The target is a DUF669 domain-containing protein from an Ignavibacteria bacterium: MNEEAGVNVGMDMDFNASEEAIDIPFLAEGVYIAKIQSVMYKTDISLLEITWVLENNGGTYPGTEFSIDGAKVKQNIWLPKAGDEKEMSANGKMTKRQSKLNSLKRFCETLGVSGNTPEEINDAILSGSWGGVTGRITVKVKEDDYGIKEEVRKVESLDS

The starting design was an 89-residue minibinder: SPMPPSQREYMRRFLLRKLRRQNEAEFAADEEHRGGRSPREYRRLKLEEDEQEVEEVLDEVEEEGSAESLREFIRREQALERRAAAERQ

Here is the predicted structure of the unmutated complex.
Amino acid sequence: MNEEAGVNVGMDMDFNASEEAIDIPFLAEGVYIAKIQSVMYKTDISLLEITWVLENNGGTYPGTEFSIDGAKVKQNIWLPKAGDEKEMSANGKMTKRQSKLNSLKRFCETLGVSGNTPEEINDAILSGSWGGVTGRITVKVKEDDYGIKEEVRKVESLDS
Amino acid sequence: SPMPPSQREYMRRFLLRKLRRQNEAEFAADEEHRGGRSPREYRRLKLEEDEQEVEEVLDEVEEEGSAESLREFIRREQALERRAAAERQ
Repeated sequence: MNEEAGVNVGMDMDFNASEEAIDIPFLAEGVYIAKIQSVMYKTDISLLEITWVLENNGGTYPGTEFSIDGAKVKQNIWLPKAGDEKEMSANGKMTKRQSKLNSLKRFCETLGVSGNTPEEINDAILSGSWGGVTGRITVKVKEDDYGIKEEVRKVESLDS
Repeated sequence: SPMPPSQREYMRRFLLRKLRRQNEAEFAADEEHRGGRSPREYRRLKLEEDEQEVEEVLDEVEEEGSAESLREFIRREQALERRAAAERQ
């Protein structure tokens, strides 16, 4: 059924190297309504990676007719790890360990989820206890040496 | 209240530079790597972590209206840096 001429670059193709495939652009920076789909724990770097799915926003990607609802955006929550108690936070007010604990607490309080202890975090990972939780996510688009990506910068309660 | 964008960017760059120096001391001491990641990838991940922390600090400063407190901290850190540099000469 999909009998498109492959990526064959032979002389008998009816397209050329100057033609570009159309990619869906990145989300516009802004605030969106989203729901937590899943949480993954990357043990080697002590990172919770939350996958948010946009829902009930309406609208389309810039310059396209493709809906933004259903788009996935990642949020990183860096958990305390060995050595963090020996380093100071960026503003010098506390250890990096305490700063990370405070950020996790704020996230949990904002969304009304349980995740202040390792046991509660395991429930989020293994049983999906944070799944379905909704919020307003602020999305930023950033570029680094490895490419461009969308990221969640901030989360707020849906009622705020 | 929000900071002027140029002031926010100045503080962001300073705080990130400070954290990167802190990280370099840790990298030099930790040849027992974490999980076999390449030094380049590990450094990139630490930068991502630090960038997030700095953004959180700056957001908190704007929410609390405490920019003067952060400026004072930065001035102290700069004075320490100047003193340390002078002692090496």

The site on the target was rich in positive charge, with K81, K96 and K100 in one cluster and K142, R153 and K154 on strands. It also offered an aromatic side chain, W78, and a loop running from E87 to G92. The binder laid its acidic second helix across this surface, while its first and third helices met the loop.

All structures and outcomes here were computed rather than measured, so every effect on binding is a prediction. Each mutant was built on the best design so far, called the template. From here on, residues belong to the binder unless labelled as the target's.

## Mutant 1: R44W, E53L

With R44W and E53L, predicted binding went down. W44 spread beyond target Y146 to touch target D144 and D145. Leucine still rested against target K96, but gave up E53's salt bridge to it and a hydrogen bond to the backbone of target A90. Those polar losses may have outweighed the added packing.

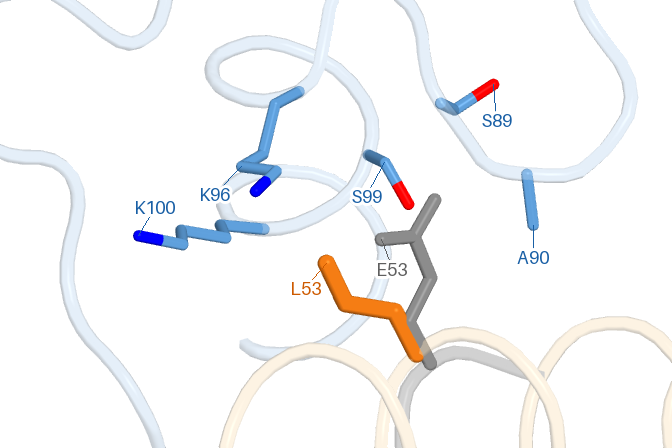
E53L, with the old side chain in gray, the new one in orange, and target residues including S89, A90 and K96 in blue. Throughout, dashed lines are the polar contacts of just the one model drawn; only those that persist from model to model count as bonds in the text.

## Mutant 2: L45V, E55D, E63D, F73Y

Relative to the template, L45V, E55D, E63D and F73Y were predicted to favor complex formation. On helix 2, V45 stayed against target I45 and W78, D63 still paired with target K154, and D55 switched its salt bridge from target R153 to target K142. On helix 3, Y73 lay against target N91 and G92, as phenylalanine had. No single mutation could be credited, and all four entered the new template.

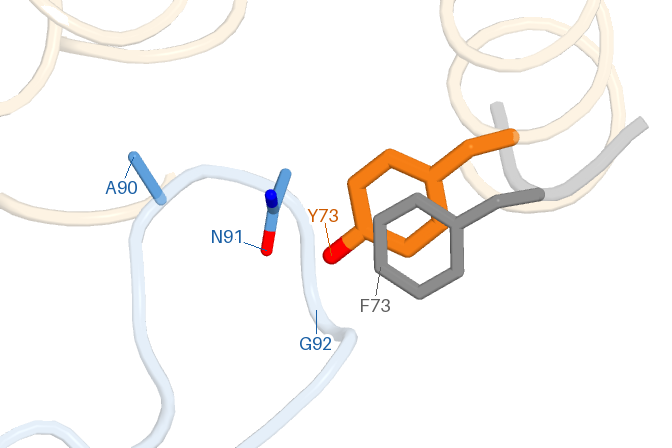
F73Y beside target A90, N91 and G92.

## Mutant 3: D55E, D63E, S69E, R83A

The computed affinity with D55E, D63E, S69E and R83A roughly equalled that of the template, which was kept. E55 paired with target R153 again and E63 held target K154, suggesting that either acid length would serve. E69 added a salt bridge to target K93 without evident net benefit, while position 83 stayed off the interface.

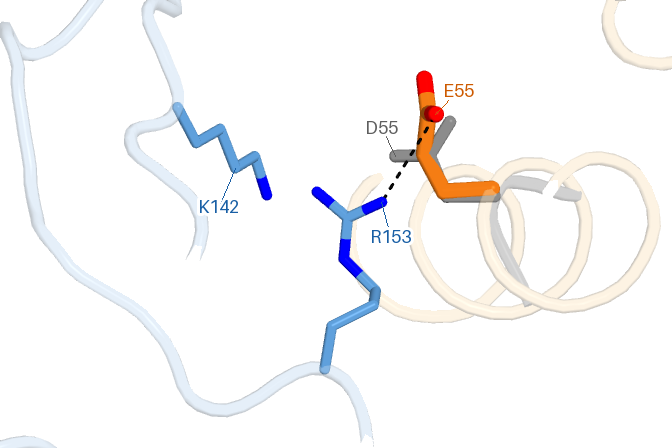
D55E with target K142 and R153.

## Mutant 4: R8Y, R44W

For binding the target, R8Y and R44W made the modelled binder inferior to the template. Y8 replaced a like-charge encounter with target R153 by a hydrogen bond, seemingly a good trade. This time, however, W44 found no stable partner, so losing R44's contact with target Y146 may have been the cost.

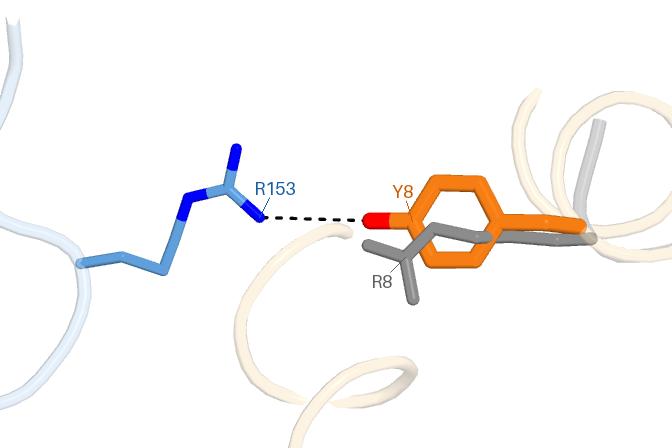
R8Y next to target R153.

## Mutant 5: E49R, E60R

E49R and E60R produced a much poorer predicted binder than the template. E49 had formed salt bridges with target K81 and K100. Arginine kept touching target W78 but put positive charge among the target's lysines, and R60 did the same near target R106. Repulsion was the likely problem.

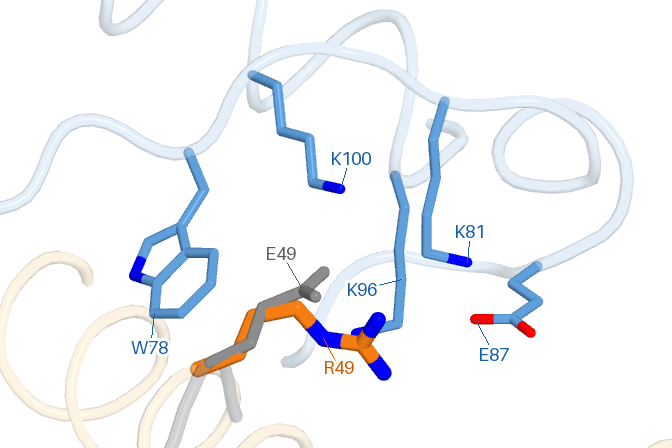
E49R among target W78, K81, K96 and K100.

## Mutant 6: R44S, Q52S, E53Y, D63Q

R44S, Q52S, E53Y and D63Q were expected to make binding far looser. The short serines gave up packing against target Y146 and Q52's hydrogen bonds to target W78 and the backbone of target N76. Salt bridges to target K96 and K154 also disappeared. Y53 found new contacts, including target M88, T95 and S99, but these apparently could not compensate.

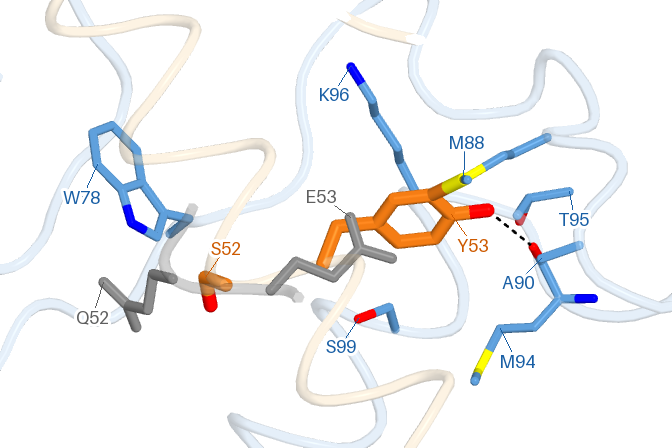
E53Y and Q52S with target W78, M88, T95, K96 and S99.

## Mutant 7: R8K, E49D, D50G, D55H

With R8K, E49D, D50G and D55H, predicted binding fell sharply. K8 made no lasting contact, and D49 still paired with the target's lysine cluster. G50 and H55, however, lost salt bridges to target K96 and K142, respectively. Removing those acids, and placing flexible glycine in a helix, could explain the drop.

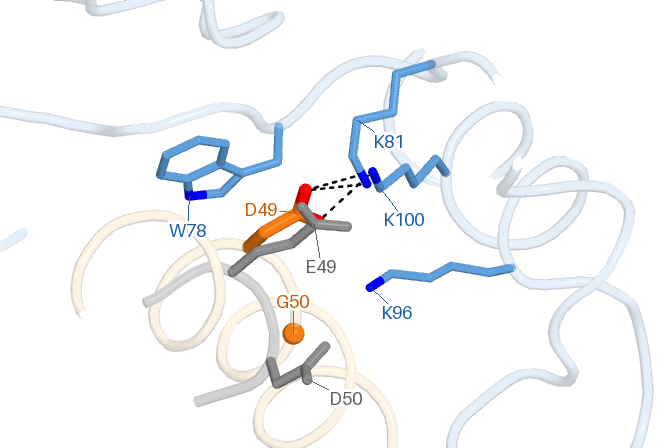
E49D and D50G with target W78, K81, K96 and K100.

## Mutant 8: L15V, Q22R

In the models, L15V and Q22R strongly disfavored complex formation. Position 15 only grazed target A90 with either side chain. Q22 had leaned on target E87 and hydrogen-bonded to the backbone of target M88, and arginine did neither, making it the likelier cause. D63 also lost its pairing with target K154.

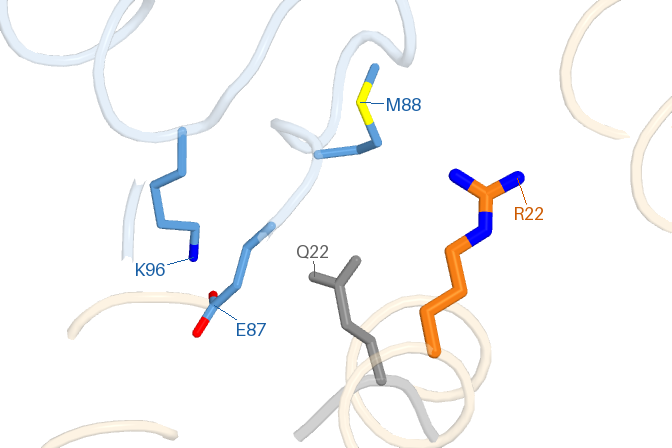
Q22R near target E87, M88 and K96.

## Mutant 9: K46A, E51I

The predicted affinity with K46A and E51I about matched the template's, so neither was kept. K46 had paired with target E87 but also sat near target K81 and K96, so alanine perhaps removed attraction and repulsion together. I51 gave up a salt bridge to target K142, which appeared dispensable here.

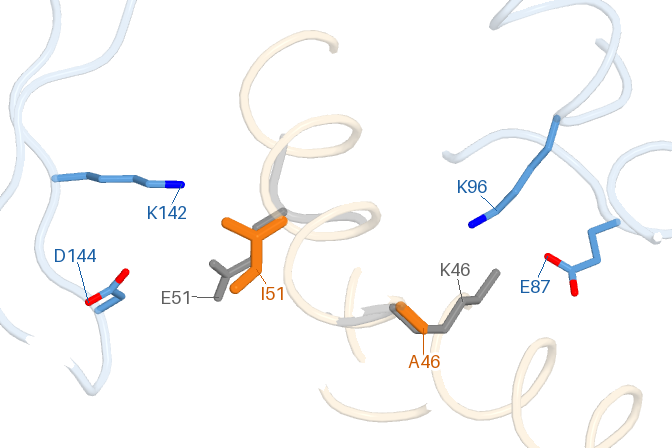
K46A and E51I with target E87, K96 and K142.

## Mutant 10: Q22M, R44G

Q22M and R44G left the binder far inferior to the template in computed binding. Methionine is close to glutamine in size but lacks its amide, and the hydrogen bond to target M88 vanished along with the packing against target E87. G44 lost touch with target Y146 and may also have destabilized helix 2.

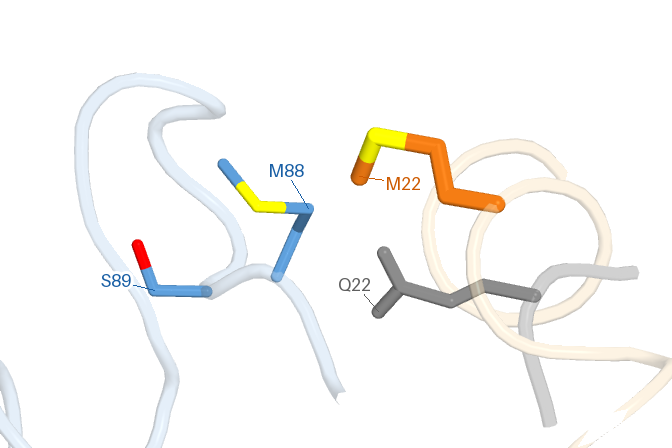
Q22M near target M88 and S89, with the old binder laid onto the new pose.

## Mutant 11: L15Y, D63L

L15Y and D63L were predicted to make a much poorer binder. Despite its size, Y15 only brushed target A90, as leucine had. L63 could not form a salt bridge with target K154, and Y73 slipped off target G92. The missing charge pair was a plausible contributor.

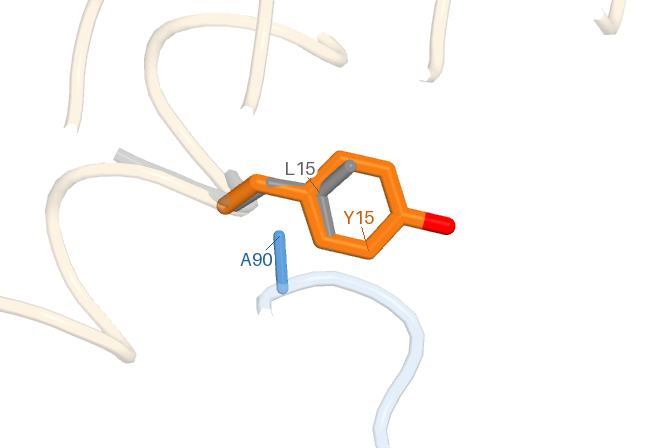
L15Y beside target A90.

## Mutant 12: E26R, V57L

E26R and V57L made for a tighter predicted binder. Both positions had only skimmed the target's loop. From helix 1, R26 now lay along target K86 and E87, forming a salt bridge with the glutamate despite the lysine's like charge. From helix 2, the longer L57 reached target A90 and N91. Either or both may have improved the fit, and the pair joined the template.

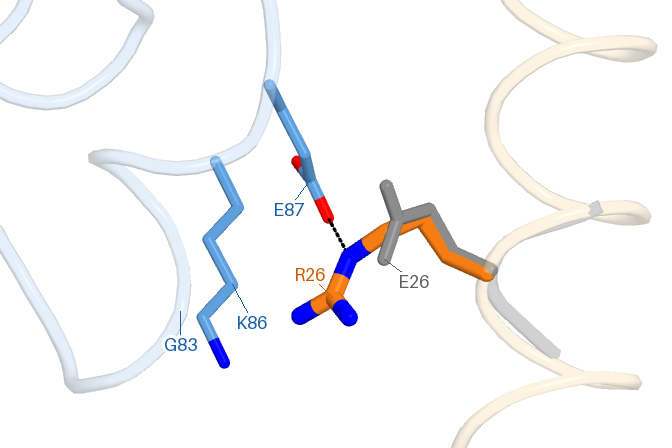
E26R with target G83, K86 and E87.

## Mutant 13: E48Q, E81V

With E48Q and E81V, predicted binding stayed about level, and the template stood. Q48 rested on target W78 just as glutamate had, suggesting that this contact did not need a charge. Position 81, on helix 3, had no regular partner before or after.

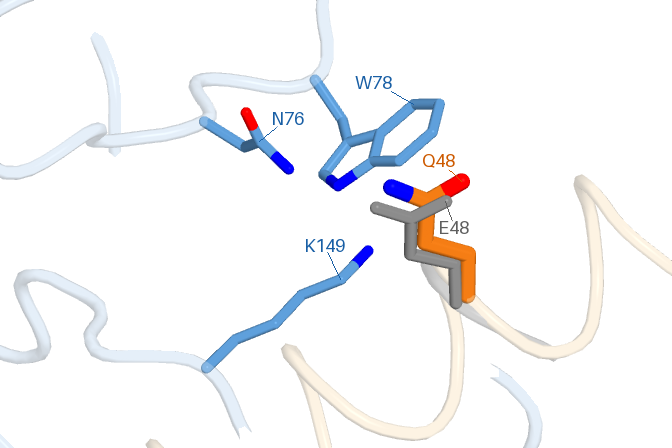
E48Q with target N76, W78 and K149.

## Mutant 14: E49V, L57A

E49V and L57A were computed to disfavor complex formation heavily. Valine lost E49's packing against target W78 and its salt bridges to target K81 and K100. Alanine still touched target N91 but no longer reached target A90. The binder shifted on the target, possibly because two anchors had been cut back at once.

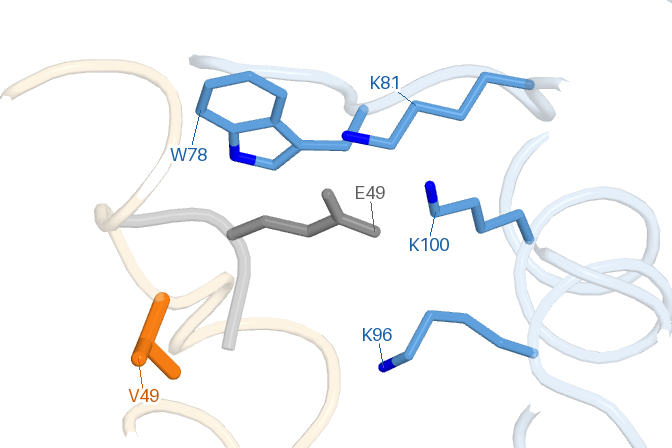
E49V with target W78, K81, K96 and K100.

## Mutant 15: L80A, E81V

The expected affinity with L80A and E81V was close to that of the template, which remained unchanged. Neither of these helix 3 positions engaged the target with its old or new side chain, consistent with the flat result.

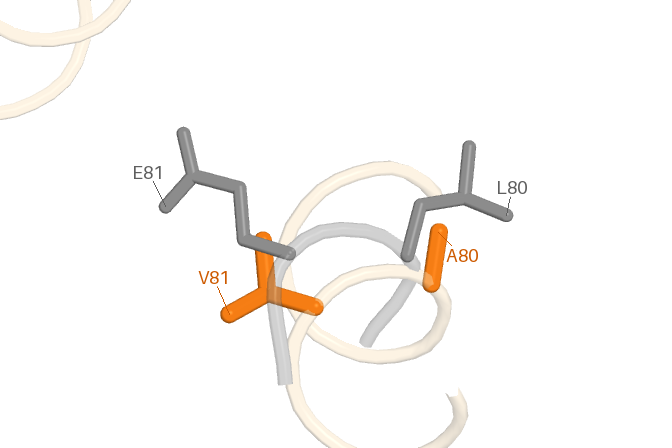
L80A and E81V, with no target residue near enough to draw.

## What this target wants from a binder

The best design overall was mutant 12, which carried E26R, L45V, E55D, V57L, E63D and F73Y and was predicted to bind better than the start.

Its sequence was: SPMPPSQREYMRRFLLRKLRRQNEARFAADEEHRGGRSPREYRRVKLEEDEQEVDELLDEVEDEGSAESLREYIRREQALERRAAAERQ

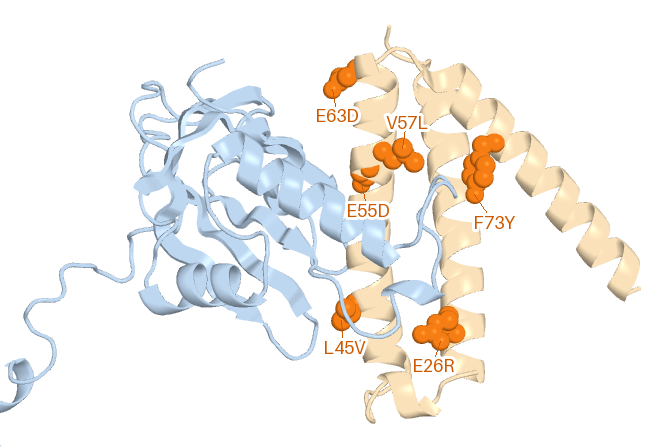
The final complex, with the target in pale blue, the binder in pale orange, and side chains that differ from the start as orange spheres.

The predictions favor an acidic face on helix 2: E49 against target K81 and K100, D50 and E53 against target K96, and either acid at positions 55 and 63, near target R153 and K154. They also favor glutamines at 22 and 52, whose amides can hydrogen-bond to the target's backbone, and an aliphatic side chain at 45 against target I45 and W78. Around the target's loop, the preferred combination was arginine at 26, leucine at 57 and an aromatic ring at 73. Positions 46, 48 and 51 seemed tolerant, as did 80, 81 and 83 away from the interface.

The models argue against putting positive charge into the target's lysine cluster, trading the key acids or glutamines for hydrophobic side chains, and introducing glycine into helix 2. Every mutant that replaced R44 also fared worse, although that residue was not a steady contact in the final complex. Because mutations always came in groups, each of these preferences remains an inference.